Designing a minibinder against an NlpE-like protein from Roseibium

This site poses a problem of mixed chemistry: its strands and helices present leucines, valines and tyrosines among charged side chains. A binder must cover the oily patches without leaving polar groups buried and unpaired.

The target sequence is: MKAIKLLTLTLLLVGCQTGLKEGTLVSSFPPEGWETTVTDSRTQYLCNPPACASTELILVDDLPIAGLSEKLIRDGKVGPDVVAKVDAYVTKARKGAYKAEAALPVSTDSYAGFRHKATLTEDGKIIFMAGQSIVQGSRGVIVLSLAHDNETAERNLNSYLIATKVERPQ

The starting binder, 77 residues with three helices, is: NLKEFAILYFYYYMAPLVFIYAPSYGNKEIIKYSLKVLDKYEKEVDKIKSDNKKIKERKEELKDLIKELMKELKKLL

A model of the two together, with the target as the first chain:
Amino acid sequence: MKAIKLLTLTLLLVGCQTGLKEGTLVSSFPPEGWETTVTDSRTQYLCNPPACASTELILVDDLPIAGLSEKLIRDGKVGPDVVAKVDAYVTKARKGAYKAEAALPVSTDSYAGFRHKATLTEDGKIIFMAGQSIVQGSRGVIVLSLAHDNETAERNLNSYLIATKVERPQ
Amino acid sequence: NLKEFAILYFYYYMAPLVFIYAPSYGNKEIIKYSLKVLDKYEKEVDKIKSDNKKIKERKEELKDLIKELMKELKKLL
């Protein structure tokens, strides 16, 4: 493929799209007692007492693609250092109140992405985050699980991923 | 308060993500798209309502951060 044709194809793939195609995520989440709210592209799953011991939250929203693709992740061309740059910026912006672990690449037959964990300290309280991106083709979403303890944040993320099928559109 | 802090935290993460990766391809259409995304994020942050002093403070700090990131991206057009 000539360099001009490759550049043209790259521009067509990169410039236009957010979020997974309609019908790509088929989910039975949330469990009983949770509240679902949809605002534009963001889906919020919320559990408050007494249904949960303390507030628990799942956020799902479009991952804006700026040169990220499933193929680049699978080929190792985009690795955890990409997420580390974002983490460093957030740590600086929050003056050290944000702390993240190194991201891990994940893949399935239908998508690729990164899983990572972080904490944010506010007024001496810690908010635990477990997150995973889901990138298919040149489209993506991010799933964030937030809770007052790490075990709950991780469990809810895993429960969401187990309850959610990621299809390949035709 | 977890809900509001979590939503703010989400945008504290997403806005730098968009900013850091927008210029990677030297493509003005990607930068224009990224500016639209950041503008959307600022508007979503502005919708957050709370009587909590810390949430209000973080909301305004984040809005200012997003506006700064947009200003820096516009220099690349």

All structures and binding effects here are model predictions, and experiments might disagree. Each candidate is built on the current lead and compared with it. Substitutions and unlabelled residues belong to the binder.

1. Q: How does L17E+Y25I+K40Q+L69F fare? Leu17 (helix 1) touches target Val86, loop residue Tyr25 hydrogen-bonds to the target's Gly67 backbone, Lys40 (helix 2) pairs with target Asp40, and Leu69 (helix 3) meets target Tyr89. A: It is predicted to destabilize the complex. The hydrogen bond and salt bridge disappear, and Glu17 sets a charge against the valine, any of which could cost stability.

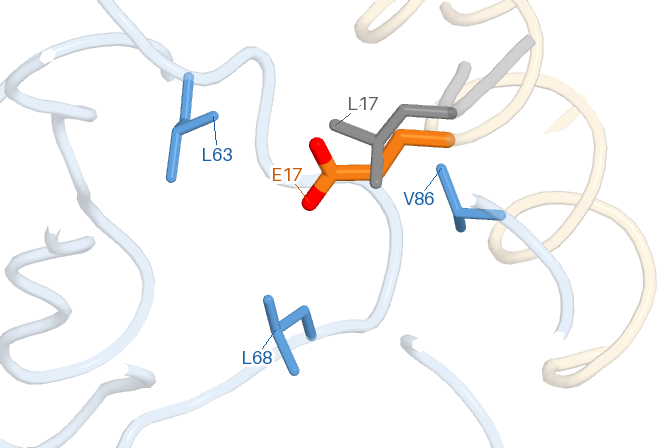
L17E near target Leu63, Leu68 and Val86, with the old side chain gray, the new one orange and target residues blue. Here and below, any dashes link polar atoms that lie close in one sampled model; some don't hold up in repeat predictions, and the text doesn't count them.

2. Q: What about L2M+P16K in helix 1? Leu2 rests on target Thr55, Ile127 and His148, and Pro16 on target Tyr89. A: The pair is predicted to be neutral and is not kept. Met2 holds the same contacts and adds target Ala147, while Lys16 meets target Val90. Methionine probably preserves the oily fit.

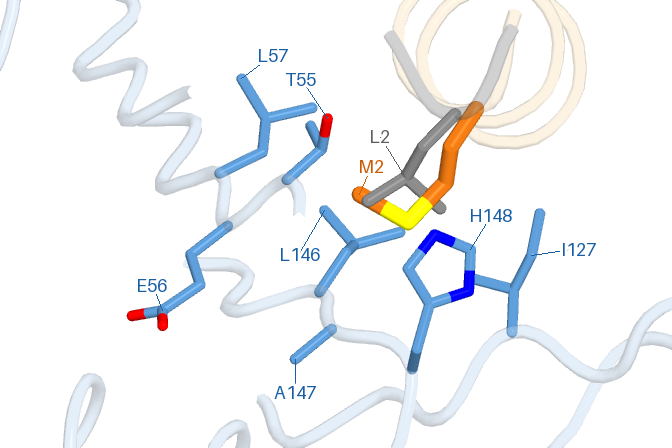
L2M beside target Thr55, Ile127, Ala147 and His148.

3. Q: What follows from K3L+Y9W+Y11L+F19L, all in helix 1? Lys3 touches target Gln44, Tyr9 lies against target Tyr98, Leu120 and Met129, Tyr11 hydrogen-bonds to target Arg42, and Phe19 meets target Tyr89. A: By the model, this candidate is less likely to bind. Trp9 additionally reaches target Leu144 and Leu146, but Leu11 cannot make the arginine hydrogen bond, a loss that may outweigh the extra packing.

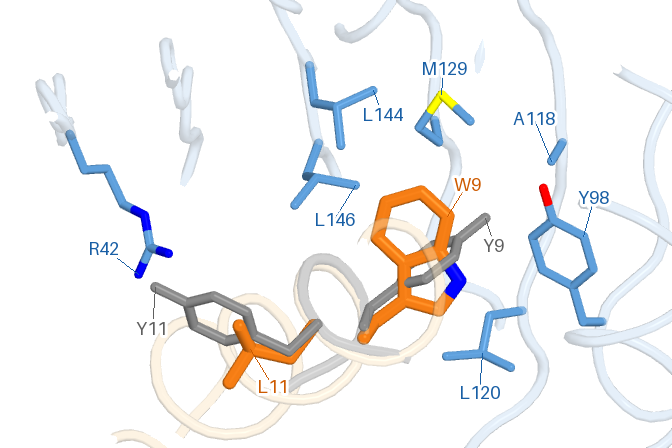
Y9W and Y11L with target Arg42, Tyr98, Leu120 and Met129.

4. Q: What does F5A+Y13R+Y21I+Y33V do? In helix 1, Phe5 covers target Glu122 and Ile127, Tyr13 touches target Val86 and His116, and Tyr21 hydrogen-bonds to the target's Val82 backbone. Tyr33 (helix 2) meets target Thr18. A: The set is predicted to be harmless, and the lead stands. Arg13 pairs with target Asp87 and hydrogen-bonds to target Tyr98, perhaps offsetting the packing that Ala5 gives up.

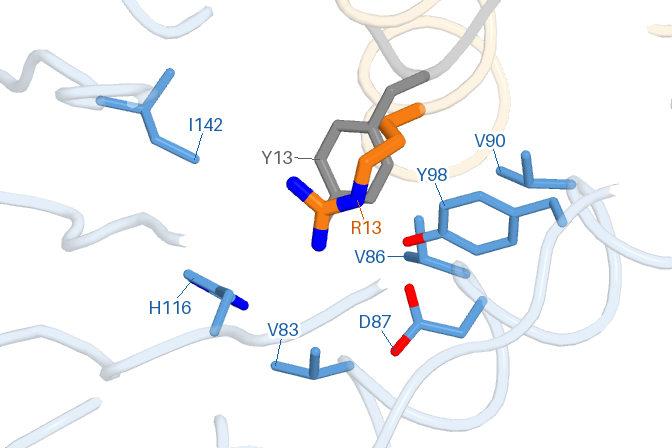
Y13R near target Asp87, Val90, Tyr98 and His116.

5. Q: How does F5Y+Y25D compare? Phe5 lies on target Glu122 and Ile127, and Tyr25 bonds to the target's Gly67 backbone. A: It is predicted to stabilize the complex and becomes the current lead. Tyr5 keeps both contacts, Asp25 has no steady partner, and Tyr21 takes over the backbone bond. A hydroxyl may suit the glutamate's surroundings, but neither substitution is tested alone.

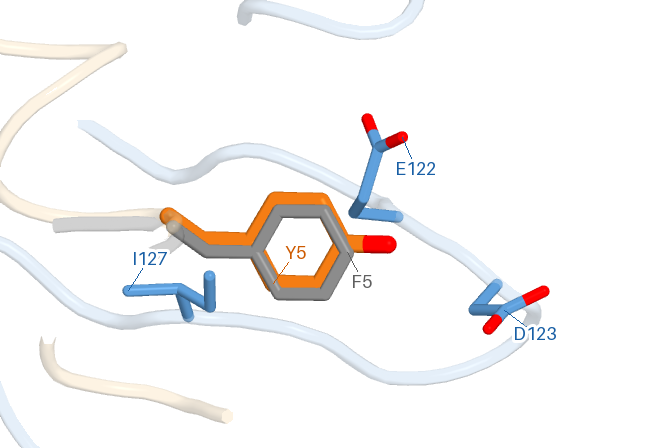
F5Y beside target Glu122, Asp123 and Ile127.

6. Q: What happens with L2R+P16D+Y21R+K54A? Leu2 sits among target Ile127, Leu146 and their neighbors, Pro16 meets target Tyr89 and Val90, and Tyr21 lies along the target's Gly67 loop. Lys54 (helix 3) only grazes target Asp123 and Glu122. A: The combination is predicted to be severely deleterious, and the model cannot place the binder reliably. Adding several charges at largely nonpolar contacts is a plausible cause.

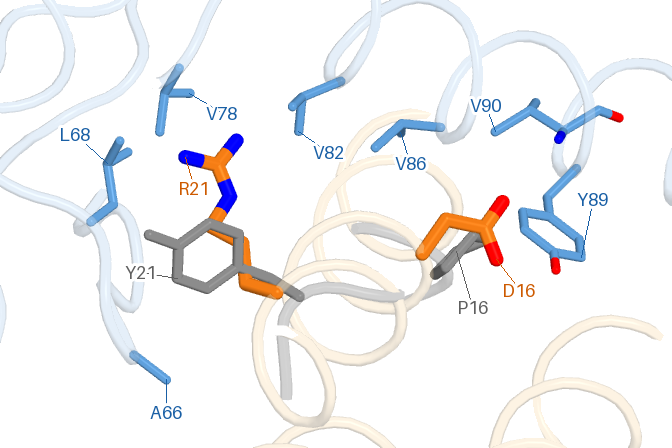
Y21R and P16D with target Leu68, Val82, Tyr89 and Val90.

7. Q: What is the effect of Y5K+F10V+Y11D+Y13V in helix 1? Tyr5 covers target Glu122 and Ile127, and Phe10 target Asp61 and Leu144. Tyr11 and Tyr13 hydrogen-bond to target Arg42 and His116, respectively. A: Binding becomes far less likely, by the model. The binder shifts and Lys5 leaves the isoleucine. Asp11 forms a salt bridge with the arginine, which apparently cannot compensate for removing so much aromatic surface.

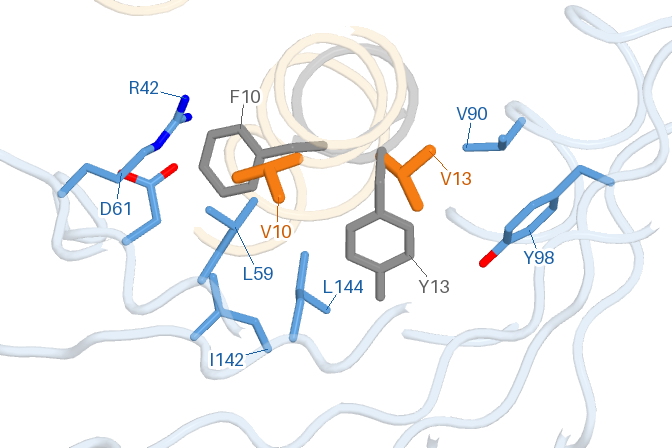
Y13V and F10V near target Leu59, Tyr98 and Leu144.

8. Q: How does K3W+Y33D+R58K+L69I do? Lys3 meets target Gln44, Tyr33 target Pro64 and Ala66, and Leu69 target Tyr89. Arg58 (helix 3) pairs with target Glu122. A: These substitutions are predicted to be very harmful. Trp3 makes only glancing contact, Asp33 leaves the target's loop, and Lys58 loses the salt bridge. Lost packing and lost charge pairing may both contribute.

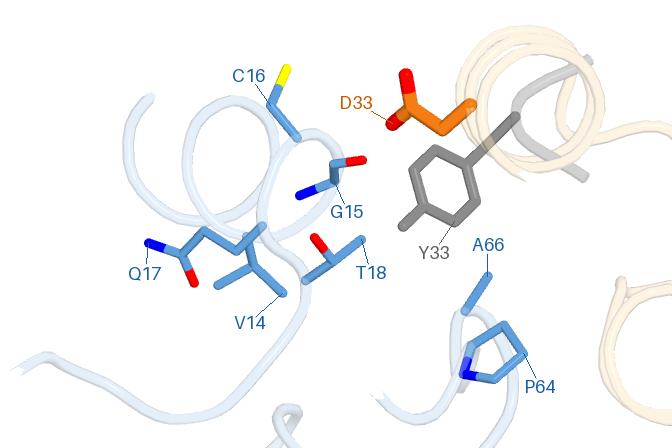
Y33D with target Gly15, Cys16, Pro64 and Ala66.

9. Q: What about L2N+I7Y+F10Y+Y33Q? Leu2 occupies the patch around target Ile127, Ile7 (helix 1) brushes target Arg42, Gln44 and Leu59, Phe10 meets target Asp61 and Leu144, and Tyr33 covers target Pro64 and Ala66. A: The set is predicted to destabilize the complex greatly. Tyr7 and Tyr10 gain hydrogen bonds to target Gln44 and Asp61, but Asn2 retains only target His148 and Gln33 loses steady contact. The amides probably serve those oily patches poorly.

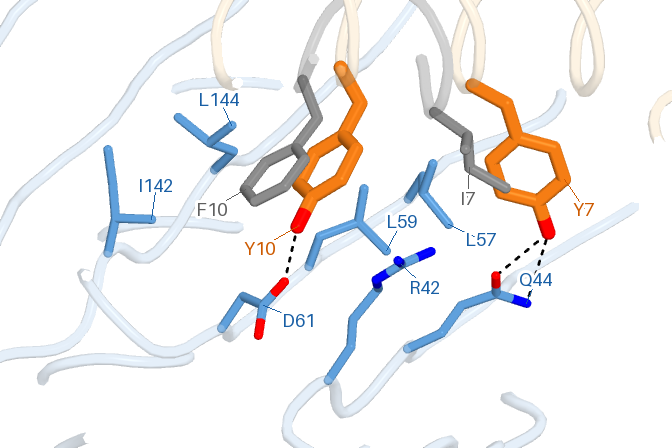
F10Y and I7Y near target Gln44, Leu57, Asp61 and Leu144.

10. Q: How does Y9E+E68W fare? Tyr9 hydrogen-bonds to target Tyr98 and touches target Leu120 and Met129, while Glu68 (helix 3) has no steady partner. A: The model predicts a deleterious effect. Glu9 pairs with target Arg94, and Trp68 stays off the interface. Placing a carboxylate against leucine and methionine may cost more than the salt bridge returns.

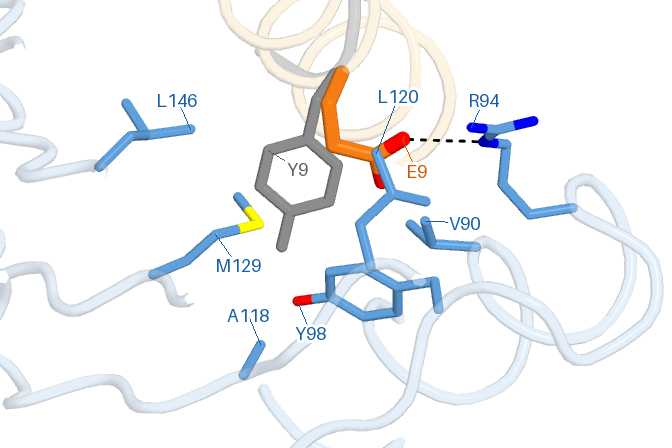
Y9E among target Arg94, Tyr98, Leu120 and Met129.

11. Q: What does Y13E+Y21L+V37I+Y41F do? Tyr13 touches target Val86 and hydrogen-bonds to target His116, and Tyr21 bonds to the target's Gly67 backbone. In helix 2, Val37 meets target Pro64, which Tyr41 only grazes. A: This candidate is predicted to be beneficial and becomes the current lead. Glu13 hydrogen-bonds to target Tyr98 and His116 despite the like charge of nearby target Asp87. Leu21 touches the glycine without bonding, and Ile37 and Phe41 both press on the proline. Polar pairing and closer packing may share the credit.

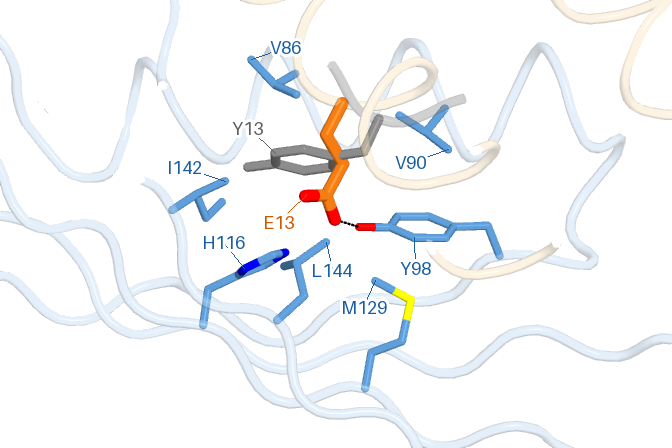
Y13E beside target Val86, Tyr98 and His116.

12. Q: What follows from M14F+P16H+E29Q+L69R? Met14 (helix 1) lies on target Leu63 and Pro64, Pro16 on target Val86 and Tyr89, and Leu69 on that same tyrosine. Glu29 has no steady partner. A: By the model, binding is much less likely, and no dependable binding position emerges. Larger side chains may crowd these contacts, though the cause cannot be isolated.

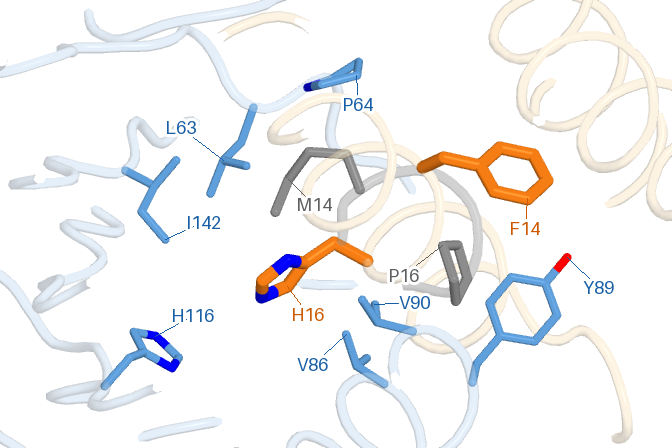
M14F and P16H near target Leu63, Pro64, Val86 and Tyr89.

13. Q: How does Y12V+Y33S compare? Tyr12 (helix 1) spans target Val90, Ala93 and Arg94, and Tyr33 touches target Ala66. A: The pair is predicted to be harmful. Val12 reaches only the valine and Ser33 scarcely meets the alanine, suggesting that the shorter side chains cover too little.

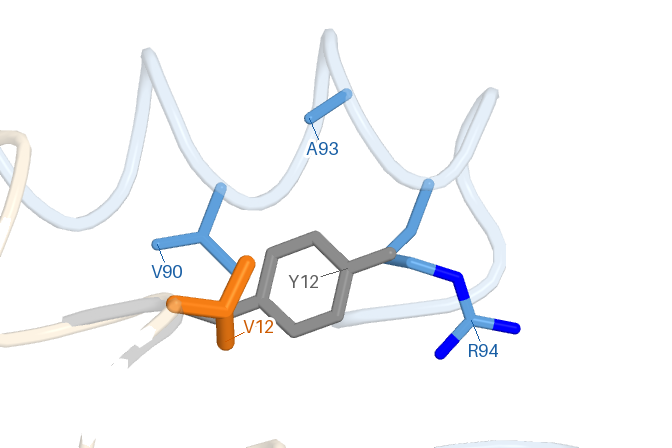
Y12V against target Val90, Ala93 and Arg94.

14. Q: What happens with I7P+E29N? Ile7 touches target Arg42, and Glu29 makes no lasting contact. A: The predicted effect is neutral, so the lead stays. Pro7 meets target Leu59, and Asn29 grazes target Leu12. Proline often disrupts helices, and the contacts do not explain its tolerance here.

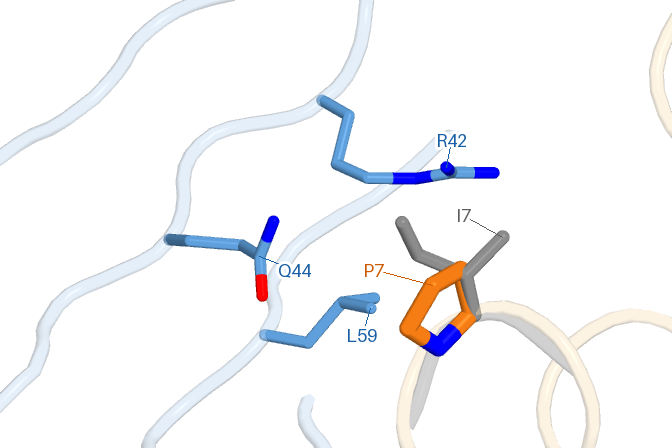
I7P near target Arg42, Gln44 and Leu59.

15. Q: What is the effect of K3I+Y5F+A6G+L17A in helix 1? Lys3 lies along target Gln44, Leu46 and Leu57, Tyr5 on target Glu122 and Ile127, Ala6 on target Leu59 and Leu146, and Leu17 on target Val86. A: It is predicted to leave stability about unchanged and is not adopted. Ile3, Phe5 and Ala17 keep the same packing partners, while Gly6 loosens its contacts. Preserved coverage probably explains the tie.

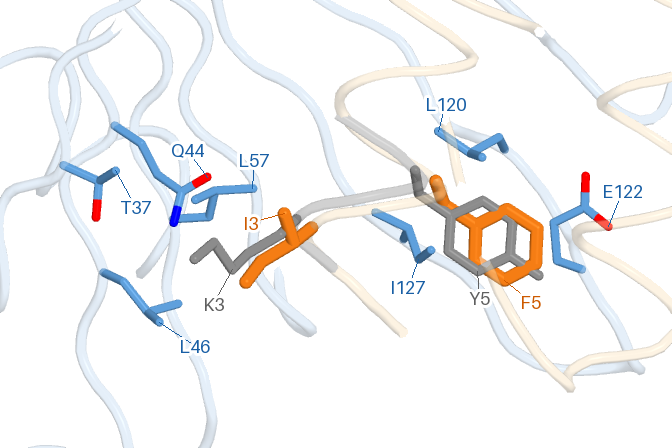
K3I and Y5F with target Gln44, Leu46, Glu122 and Ile127.

16. Q: How does K3Y+A6L+Y12F+E13K fare? Lys3 lies along target Gln44, Leu46 and Leu57, Ala6 meets target Leu59 and Leu146, Tyr12 spans target Val90, Ala93 and Arg94, and Glu13 bonds to target Tyr98 and His116. A: The model predicts strong destabilization. The binder shifts, Tyr3 barely reaches the glutamine, and Lys13 pairs with target Asp87 but loses the histidine. Arginine at 13 is tolerated in candidate 4, so bulk at positions 3 and 6 may matter more than positive charge.

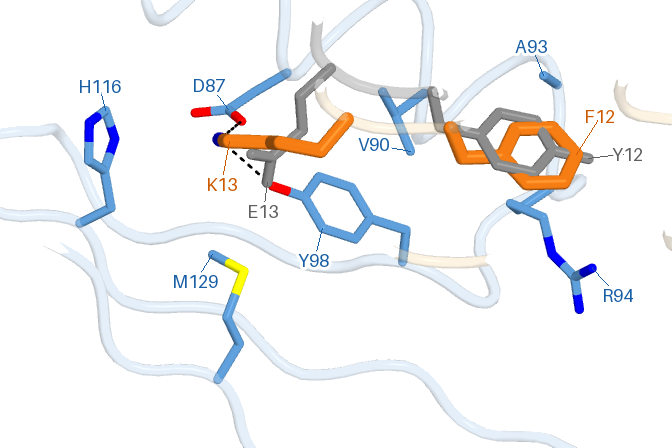
E13K and Y12F near target Asp87, Arg94, Tyr98 and His116.

The best design is candidate 11, which carries F5Y+Y13E+Y21L+Y25D+V37I+Y41F. With a confidently modelled interface, it is predicted to be far more likely to bind than the start.

Its sequence is: NLKEYAILYFYYEMAPLVFILAPSDGNKEIIKYSLKILDKFEKEVDKIKSDNKKIKERKEELKDLIKELMKELKKLL

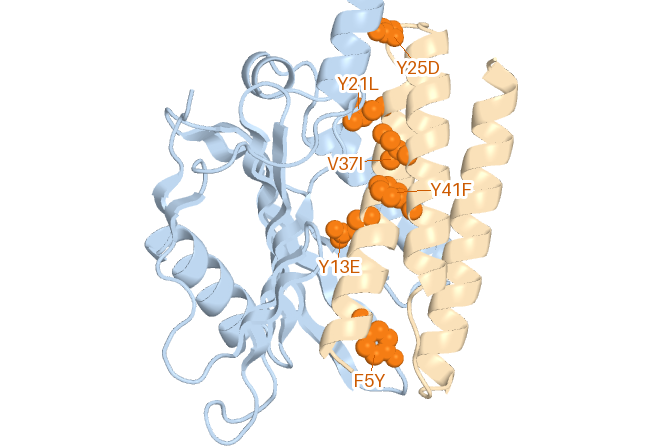
The final complex, with the target pale blue, the binder pale orange and side chains that differ from the start as orange spheres.

What does this target want? The predictions favor an interface carried by helix 1, though grouped substitutions make each preference tentative. They favor leucine or methionine at position 2 against target Ile127, a small residue at 6, and the existing aromatics at 9 through 12. Glutamate at 13 suits target Tyr98 and His116, and Tyr5 and Leu21 accompany predicted gains. Met14, Ile37 and Phe41 supply nonpolar cover around target Pro64, with Tyr33 on target Ala66. In helix 3, the predictions favor keeping Arg58 by target Glu122 and Leu69 on target Tyr89.

The predictions disfavor strongly polar replacements at 2 and 33, aromatic bulk at 3, and trading the central aromatics at 9 through 12 for short side chains. A new salt bridge is not expected to help reliably when nonpolar packing is lost to make it.